User: What is the target, and where does the binder sit on it?

Target: MHPLGQPPRHEAIDRKPSNTKPIGYWLNRTDKALTRYMNAMLAEFGLTRTAWQVLNVVKEAPQAADAEVLATLTANATVATLTAAIETVIADGWAGRPEPGRLTLTEHGRTRLANVAERIHAFRELSTAGITHDEYRTAVTVLERMTHNLENEAGL

Starting binder: SRRRRRRELRSLLRFIRHLLRRLQRLQRQIDDPEGSSDSDVIDAFFDLSDILEMALSVIARYEELGGDSPEFRQIAAEVRAFQ

The predicted pose of the binder on its target:
Amino acid sequence: MHPLGQPPRHEAIDRKPSNTKPIGYWLNRTDKALTRYMNAMLAEFGLTRTAWQVLNVVKEAPQAADAEVLATLTANATVATLTAAIETVIADGWAGRPEPGRLTLTEHGRTRLANVAERIHAFRELSTAGITHDEYRTAVTVLERMTHNLENEAGL
Amino acid sequence: SRRRRRRELRSLLRFIRHLLRRLQRLQRQIDDPEGSSDSDVIDAFFDLSDILEMALSVIARYEELGGDSPEFRQIAAEVRAFQ
């Protein structure tokens, strides 16, 4: 099986198959490429990844308390980083305070976040060009099963 | 205060319930993608991951505040099944 345009090969001297690398090699490279593209695209809107995550929580939970935003994102960043991100999205007009200690998207912020979402969709489309959702699902399922095996310590 | 804590717990449970409905809708799109483009289904995979991470964090906060109820336990179990 030779994904993405690699034809079946017969043996040839001095050539290496494009798919001889182990899964970890491609996992690392893909993750780094996705992260770099995402961060660069968000930066065009003046957003860090943390600030973008804050905005997504506020979109999901209008008028969320600051404490609820922090609770939702504790696995992603420190309290100090999250607090700074909240102040930045307010200062830059993405979100406002409908009352003390609560956040909601401004009309400007809602429109801009929709533009961010369109750019993210375009990026995702680029990154999966020529890949069917069945292929994508299979890859995700394989990785999930491998992860569960490793976390259950079955591999050693 | 006790009254403030109860209000926070109700708000968190409402949010967890919302996130669970989002997870269920995204999973159905992935499992039965009738009419969806390949990129729409792939977007659903990305969104599922983000929503699940939020839900697990909010569940942890609810428990940290001492929250417990039959509804919470059912919802939390359904969310955890997505892991």

Advisor: The target is a MarR family transcriptional regulator. Its site has two mostly helical patches, N56 to N76 and H121 to R137, which the 83-residue minibinder meets mainly through its first two helices. Every structure and binding change here is a computed prediction, unconfirmed by measurement.

User: Take the best design so far as the reference for each trial. Should I expect I42P to leave binding intact, or change it?

Advisor: Expect a large change for the worse. In binder helix 2, I42 rests against target T128, H133 and Y136. Proline keeps only Y136, and binder D38 loses its hold on target T132 and H133. Proline lacks a backbone NH, so it probably disturbs the helix as well as the packing.

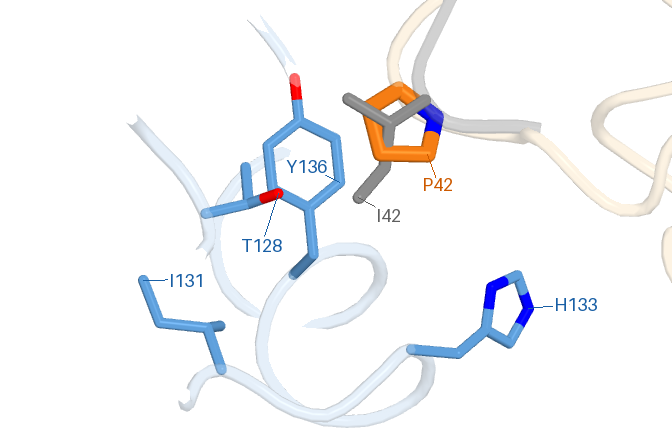
I42P beside target T128, H133 and Y136, with the old side chain gray, the new one orange and target residues blue. The close-ups each come from a single predicted structure, whose polar contacts are dashed; the text counts only contacts that most of the models share.

User: Does S39N with V41G represent an improvement?

Advisor: No, a large predicted regression. In helix 2, asparagine loses serine's hydrogen bond and packing with target E125, while glycine only grazes target H133, where valine sat. Binder D38 also loses its hydrogen bonds to H133. Glycine may loosen the helix, though either swap could be responsible.

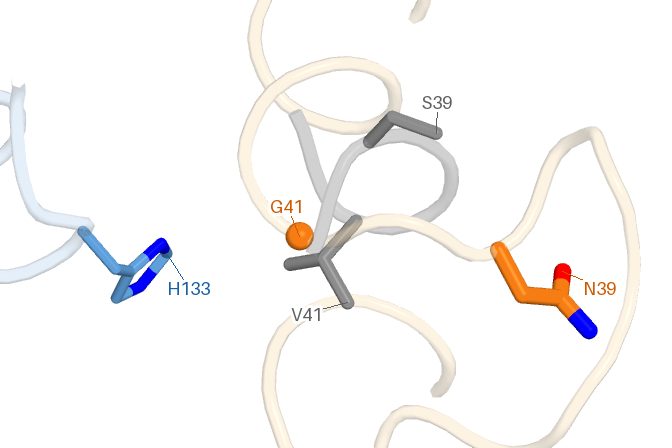
S39N and V41G near target H133, with the old binder laid onto the new pose.

User: Does F45M make the binder stick better?

Advisor: Yes, predicted binding improves, and this becomes the reference. Methionine keeps this helix 2 position against target Y136 and R137, while binder P33 loses contact with target H133. A flexible side chain may fit more comfortably than a ring, but the contacts don't explain the gain.

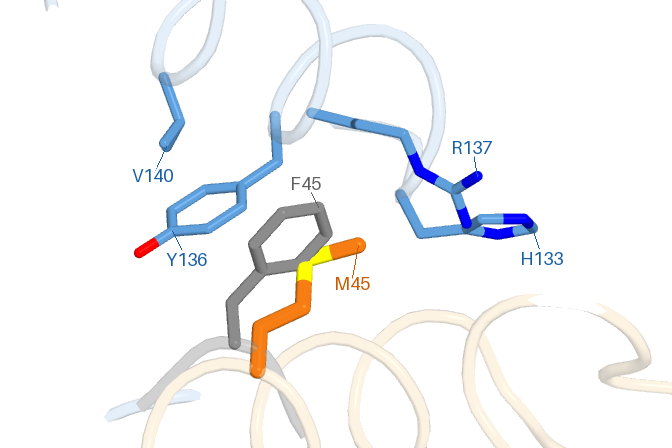
F45M beside target H133, Y136, R137 and V140.

User: Could S11Y weaken the interaction?

Advisor: Yes, it is predicted to. In helix 1, S11 hydrogen-bonds to target E68. Tyrosine trades that bond for packing against target A64 and E68, and binder S57 loses its packing with target T72. The added bulk apparently cannot repay those losses.

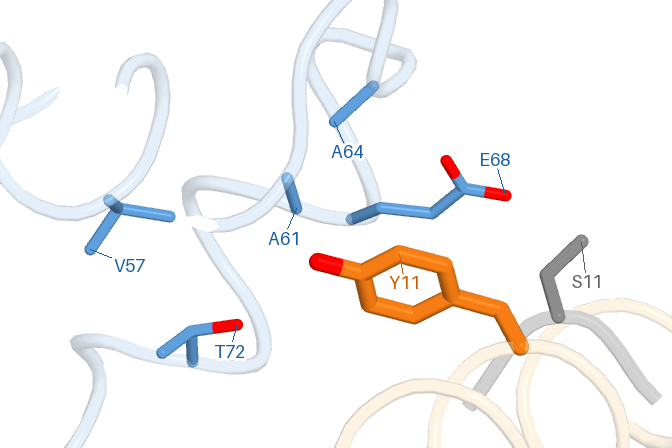
S11Y near target A64, E68 and T72.

User: Hypothetically, would S39E make binding worse or better?

Advisor: Worse, by prediction. Like serine, glutamate lies against target E125, but it brings two negative charges together, so repulsion is a plausible cause. Binder D38 also loses its bond to the target H133 backbone, and new contacts from binder L12 and S57 don't compensate.

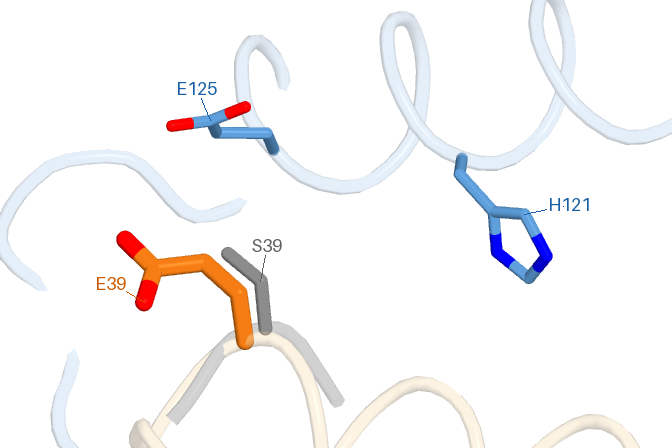
S39E beside target H121 and E125.

User: Does the variant with I51F and E53Q lose affinity?

Advisor: No, it gains predicted affinity, and both helix 2 swaps join the reference. Phenylalanine lies against target E60, as isoleucine did. Glutamine gives up a hydrogen bond to target N76, only brushing it and A75. Binder H18 loses its bond to E60's backbone, and binder M54 leaves E60. A broader ring or less negative charge might suit this acidic patch, but neither swap is isolated.

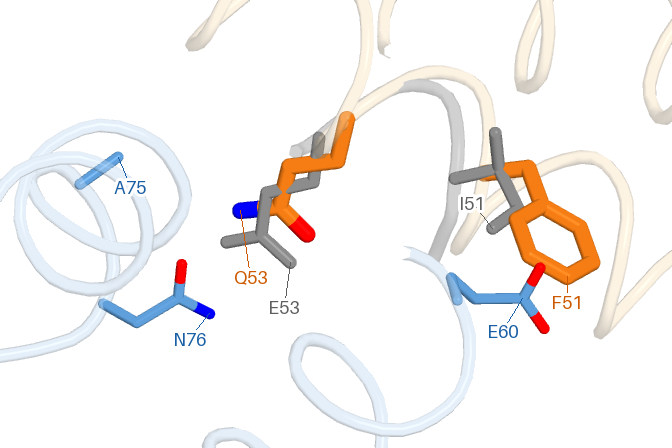
I51F and E53Q near target E60, A75 and N76.

User: Should I expect R4E, F15L, R17Q and S36A together to leave binding intact?

Advisor: No, expect a change for the worse. In helix 1, F15 covers target V57, E60, A61 and T72, whereas leucine just skims A61 and T72. Binder positions 4 and 17 in that helix, and 36 in the loop, have no lasting target contact before or after. Lost packing is the visible change, but removing two arginines could also reduce attraction to the acidic patch, so the cause is uncertain.

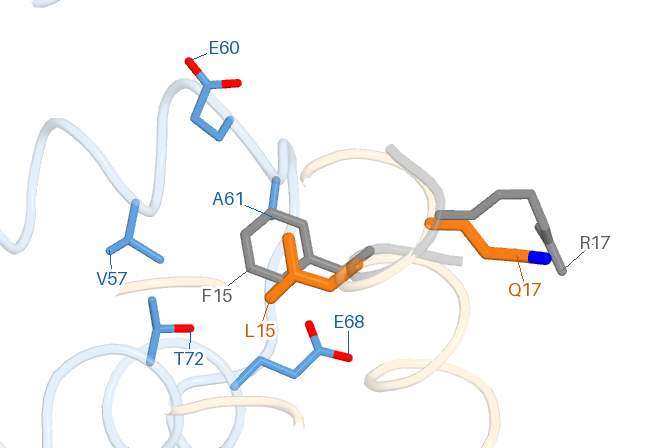
F15L and R17Q with target V57, E60, A61 and T72.

User: Do E8F, D38L, D40E and S49G add up to an improvement?

Advisor: Yes, a predicted improvement, and all four enter the reference. In helix 1, F8 lies across target A67 and E68, where glutamate hardly reached A67. In helix 2, L38 exchanges aspartate's contacts with target T132 and H133 for packing against I131, H133 and Y136, and bonds to H133 through its own backbone. Binder position 40 still grazes target H121, and 49 stays clear of the target.

Nearby, binder V41 and I42 leave target H133 and binder M45 leaves R137, while binder I42 reaches target R124 and D43 bonds to target H121. The new nonpolar packing plausibly helps, though no single swap can take credit.

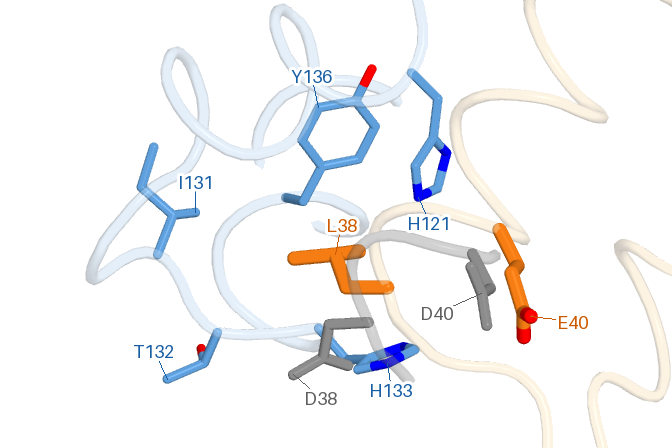
D38L and D40E near target H121, I131, H133 and Y136.

User: Does H18N make the binder stick better?

Advisor: No, modelled binding gets worse. From helix 1, H18 hydrogen-bonds to both the side chain and backbone of target E60. Asparagine holds neither, probably because it is too short. New bonds from binder S57 to the target backbone don't make up for it.

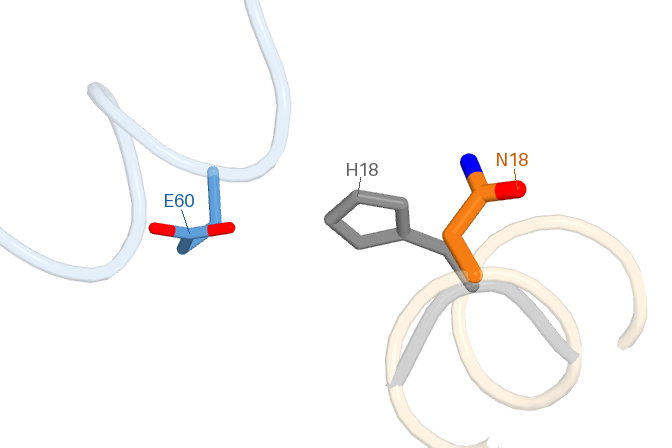
H18N beside target E60.

User: Could P33D with M45L weaken the interaction?

Advisor: Unlikely; it is predicted to stay similar, so the reference stands. In the binder's loop, proline scarcely meets target R137, whereas aspartate forms a salt bridge with it and a hydrogen bond to target H133. However, L45 loses most of methionine's contact with target Y136, and binder L38 loses its backbone bond to H133. Gains and losses may cancel.

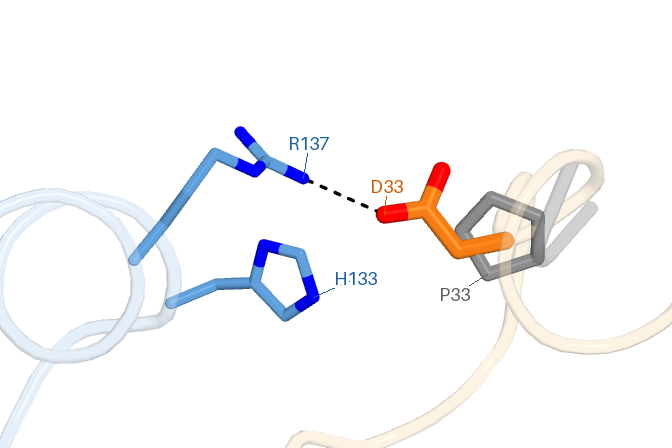
P33D beside target H133 and R137.

User: Would L12M, F15R, D43N and V58T together make binding worse or better?

Advisor: Far worse, as computed. Arginine at binder position 15 replaces broad ring packing with glancing contacts. In helix 2, N43 loses aspartate's hydrogen bond to target H121 and reduces the salt bridge with target R124 to a hydrogen bond. Binder T58 bonds to target T72 where valine packed, and position 12 remains marginal. Losing a charge pair along with nonpolar packing probably hurts, but the effects can't be separated.

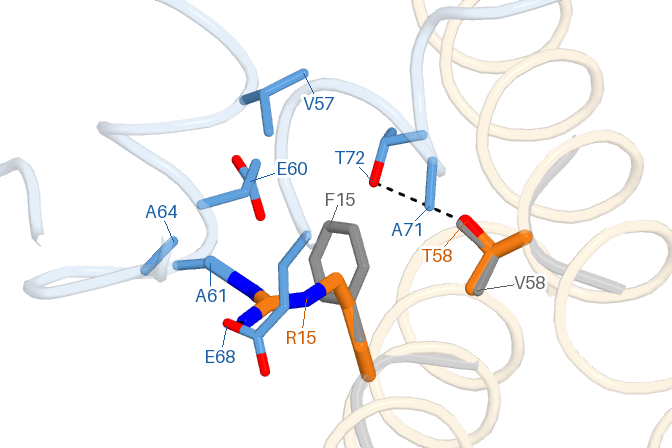
F15R and V58T near target V57, E60, A61, E68 and T72.

User: Does the variant with S11R, F15Q, L38D and M54V lose affinity?

Advisor: Yes, the predicted loss is large. Binder Q15 and, in helix 2, V54 both lose target V57 and only graze T72, while binder F51 leaves target E60. D38 trades leucine's packing for the earlier polar contacts. Binder R11 gains a salt bridge with target E68 but approaches the like-charged target R102. Uncovering V57 and T72 from both helices may be the main cost.

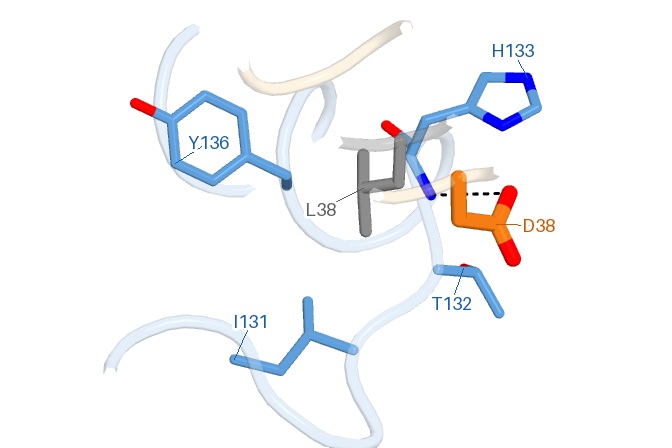
L38D beside target I131, T132, H133 and Y136.

User: Should I expect F8E, F15L, L38D and F46M to leave binding intact, or change it?

Advisor: Expect it to worsen. Binder E8 largely withdraws from target A67 and E68, L15 keeps only target A61, and D38 gives up target I131 and Y136 for contacts with T132 and H133. In helix 2, M46 retains phenylalanine's contact with target R124 and adds Y136. Thinner packing at both patches may outweigh that addition.

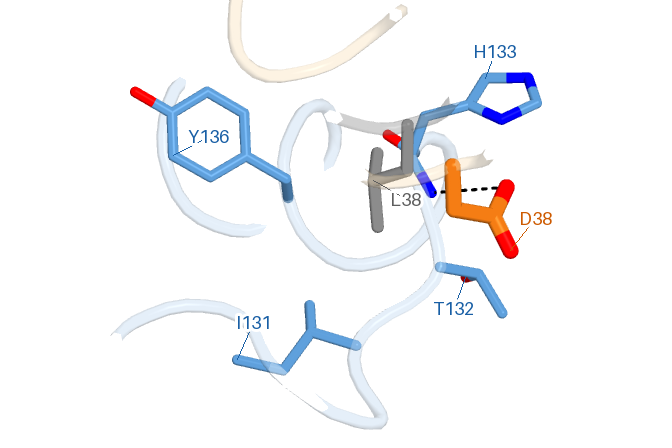
L38D with target I131, T132, H133 and Y136.

User: Is the combination of F15L, L38D, S39A and F46M an improvement?

Advisor: No, a predicted regression. Binder L15 keeps target E60 and A61 but loses V57 and T72, and D38 again loses target I131 and Y136. Binder A39 meets target E125 as serine did, and M46 again adds target Y136. With binder F8 retained, this decline doesn't depend on losing that ring, though its source remains unresolved.

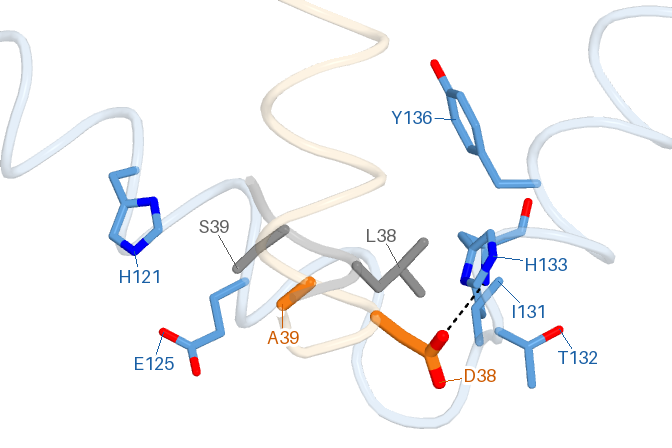
L38D and S39A near target E125, I131, H133 and Y136.

User: Do F46W and M54N make the binder stick better?

Advisor: No, computed binding is worse. Tryptophan leans on target R124 just as phenylalanine did. Asparagine keeps methionine's contact with target T72 but loses V57. A short polar side chain probably suits that nonpolar spot poorly, although tryptophan's bulk could contribute.

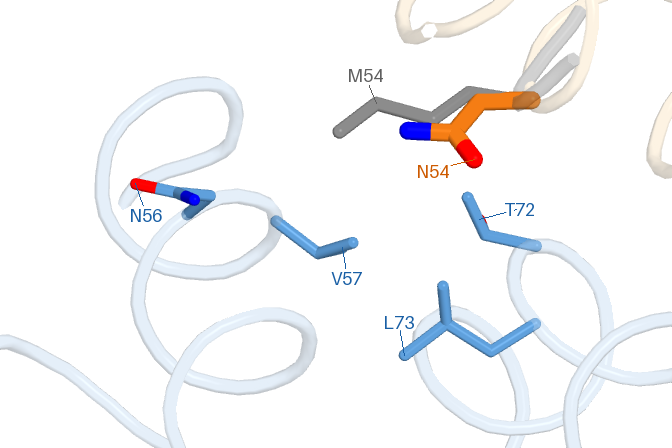
M54N beside target N56, V57, T72 and L73.

User: Could F15L alone weaken the interaction?

Advisor: Unlikely; predicted binding stays similar, and the reference is unchanged. Leucine loses target V57 and E60 and only brushes A61 and T72, while binder S57 gains hydrogen bonds to the backbone of target A71 and T72, perhaps compensating. The earlier declines involving F15L therefore probably depend on the accompanying swaps.

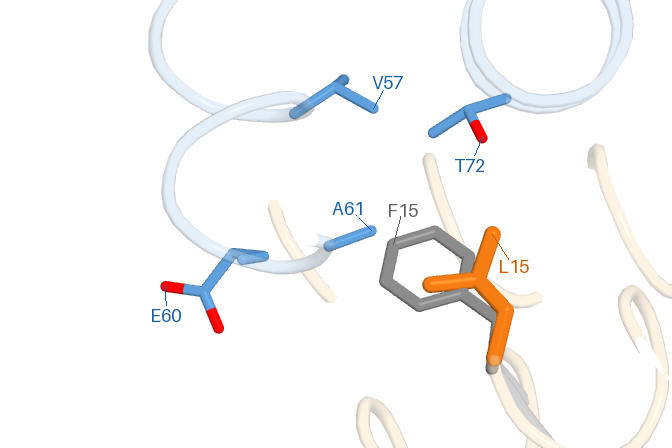
F15L beside target V57, E60, A61 and T72.

User: Which design is best overall?

Advisor: The one carrying E8F, D38L, D40E, F45M, S49G, I51F and E53Q. It is predicted to bind far better than the start, with a confidently modelled interface.

Final binder: SRRRRRRFLRSLLRFIRHLLRRLQRLQRQIDDPEGSSLSEVIDAMFDLGDFLQMALSVIARYEELGGDSPEFRQIAAEVRAFQ

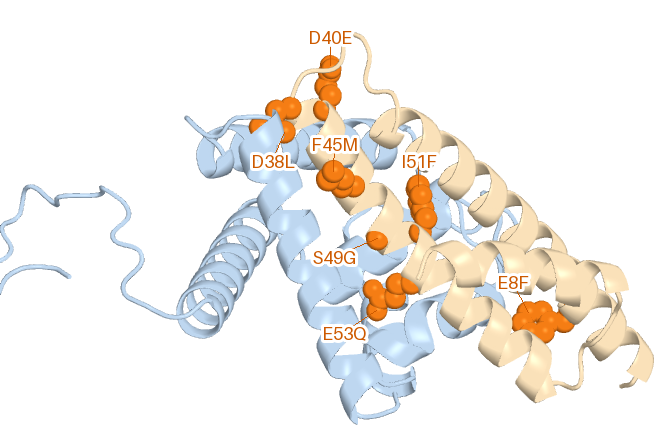
The final complex, with the target pale blue, the binder pale orange and side chains that differ from the start as orange spheres.

User: What does this target want from a binder?

Advisor: At the first patch, the predictions favor polar partners for the target's glutamates: binder S11 for E68, and binder H18 and R22 for E60. Around them they favor nonpolar packing from binder F8, F51, M54 and V58, with phenylalanine or leucine at 15.

At the second patch, they favor nonpolar binder L38, I42 and M45 around target Y136, acidic D43 and aromatic F46 against target R124, and a small neutral residue at binder position 39. Many of these preferences rest on grouped swaps or contacts alone.

They argue against proline at binder position 42, negative charge at 39, tyrosine at 11 and asparagine at 18. Less certainly, they also disfavor glycine at 41 and polar replacements at 15, 38 or 54.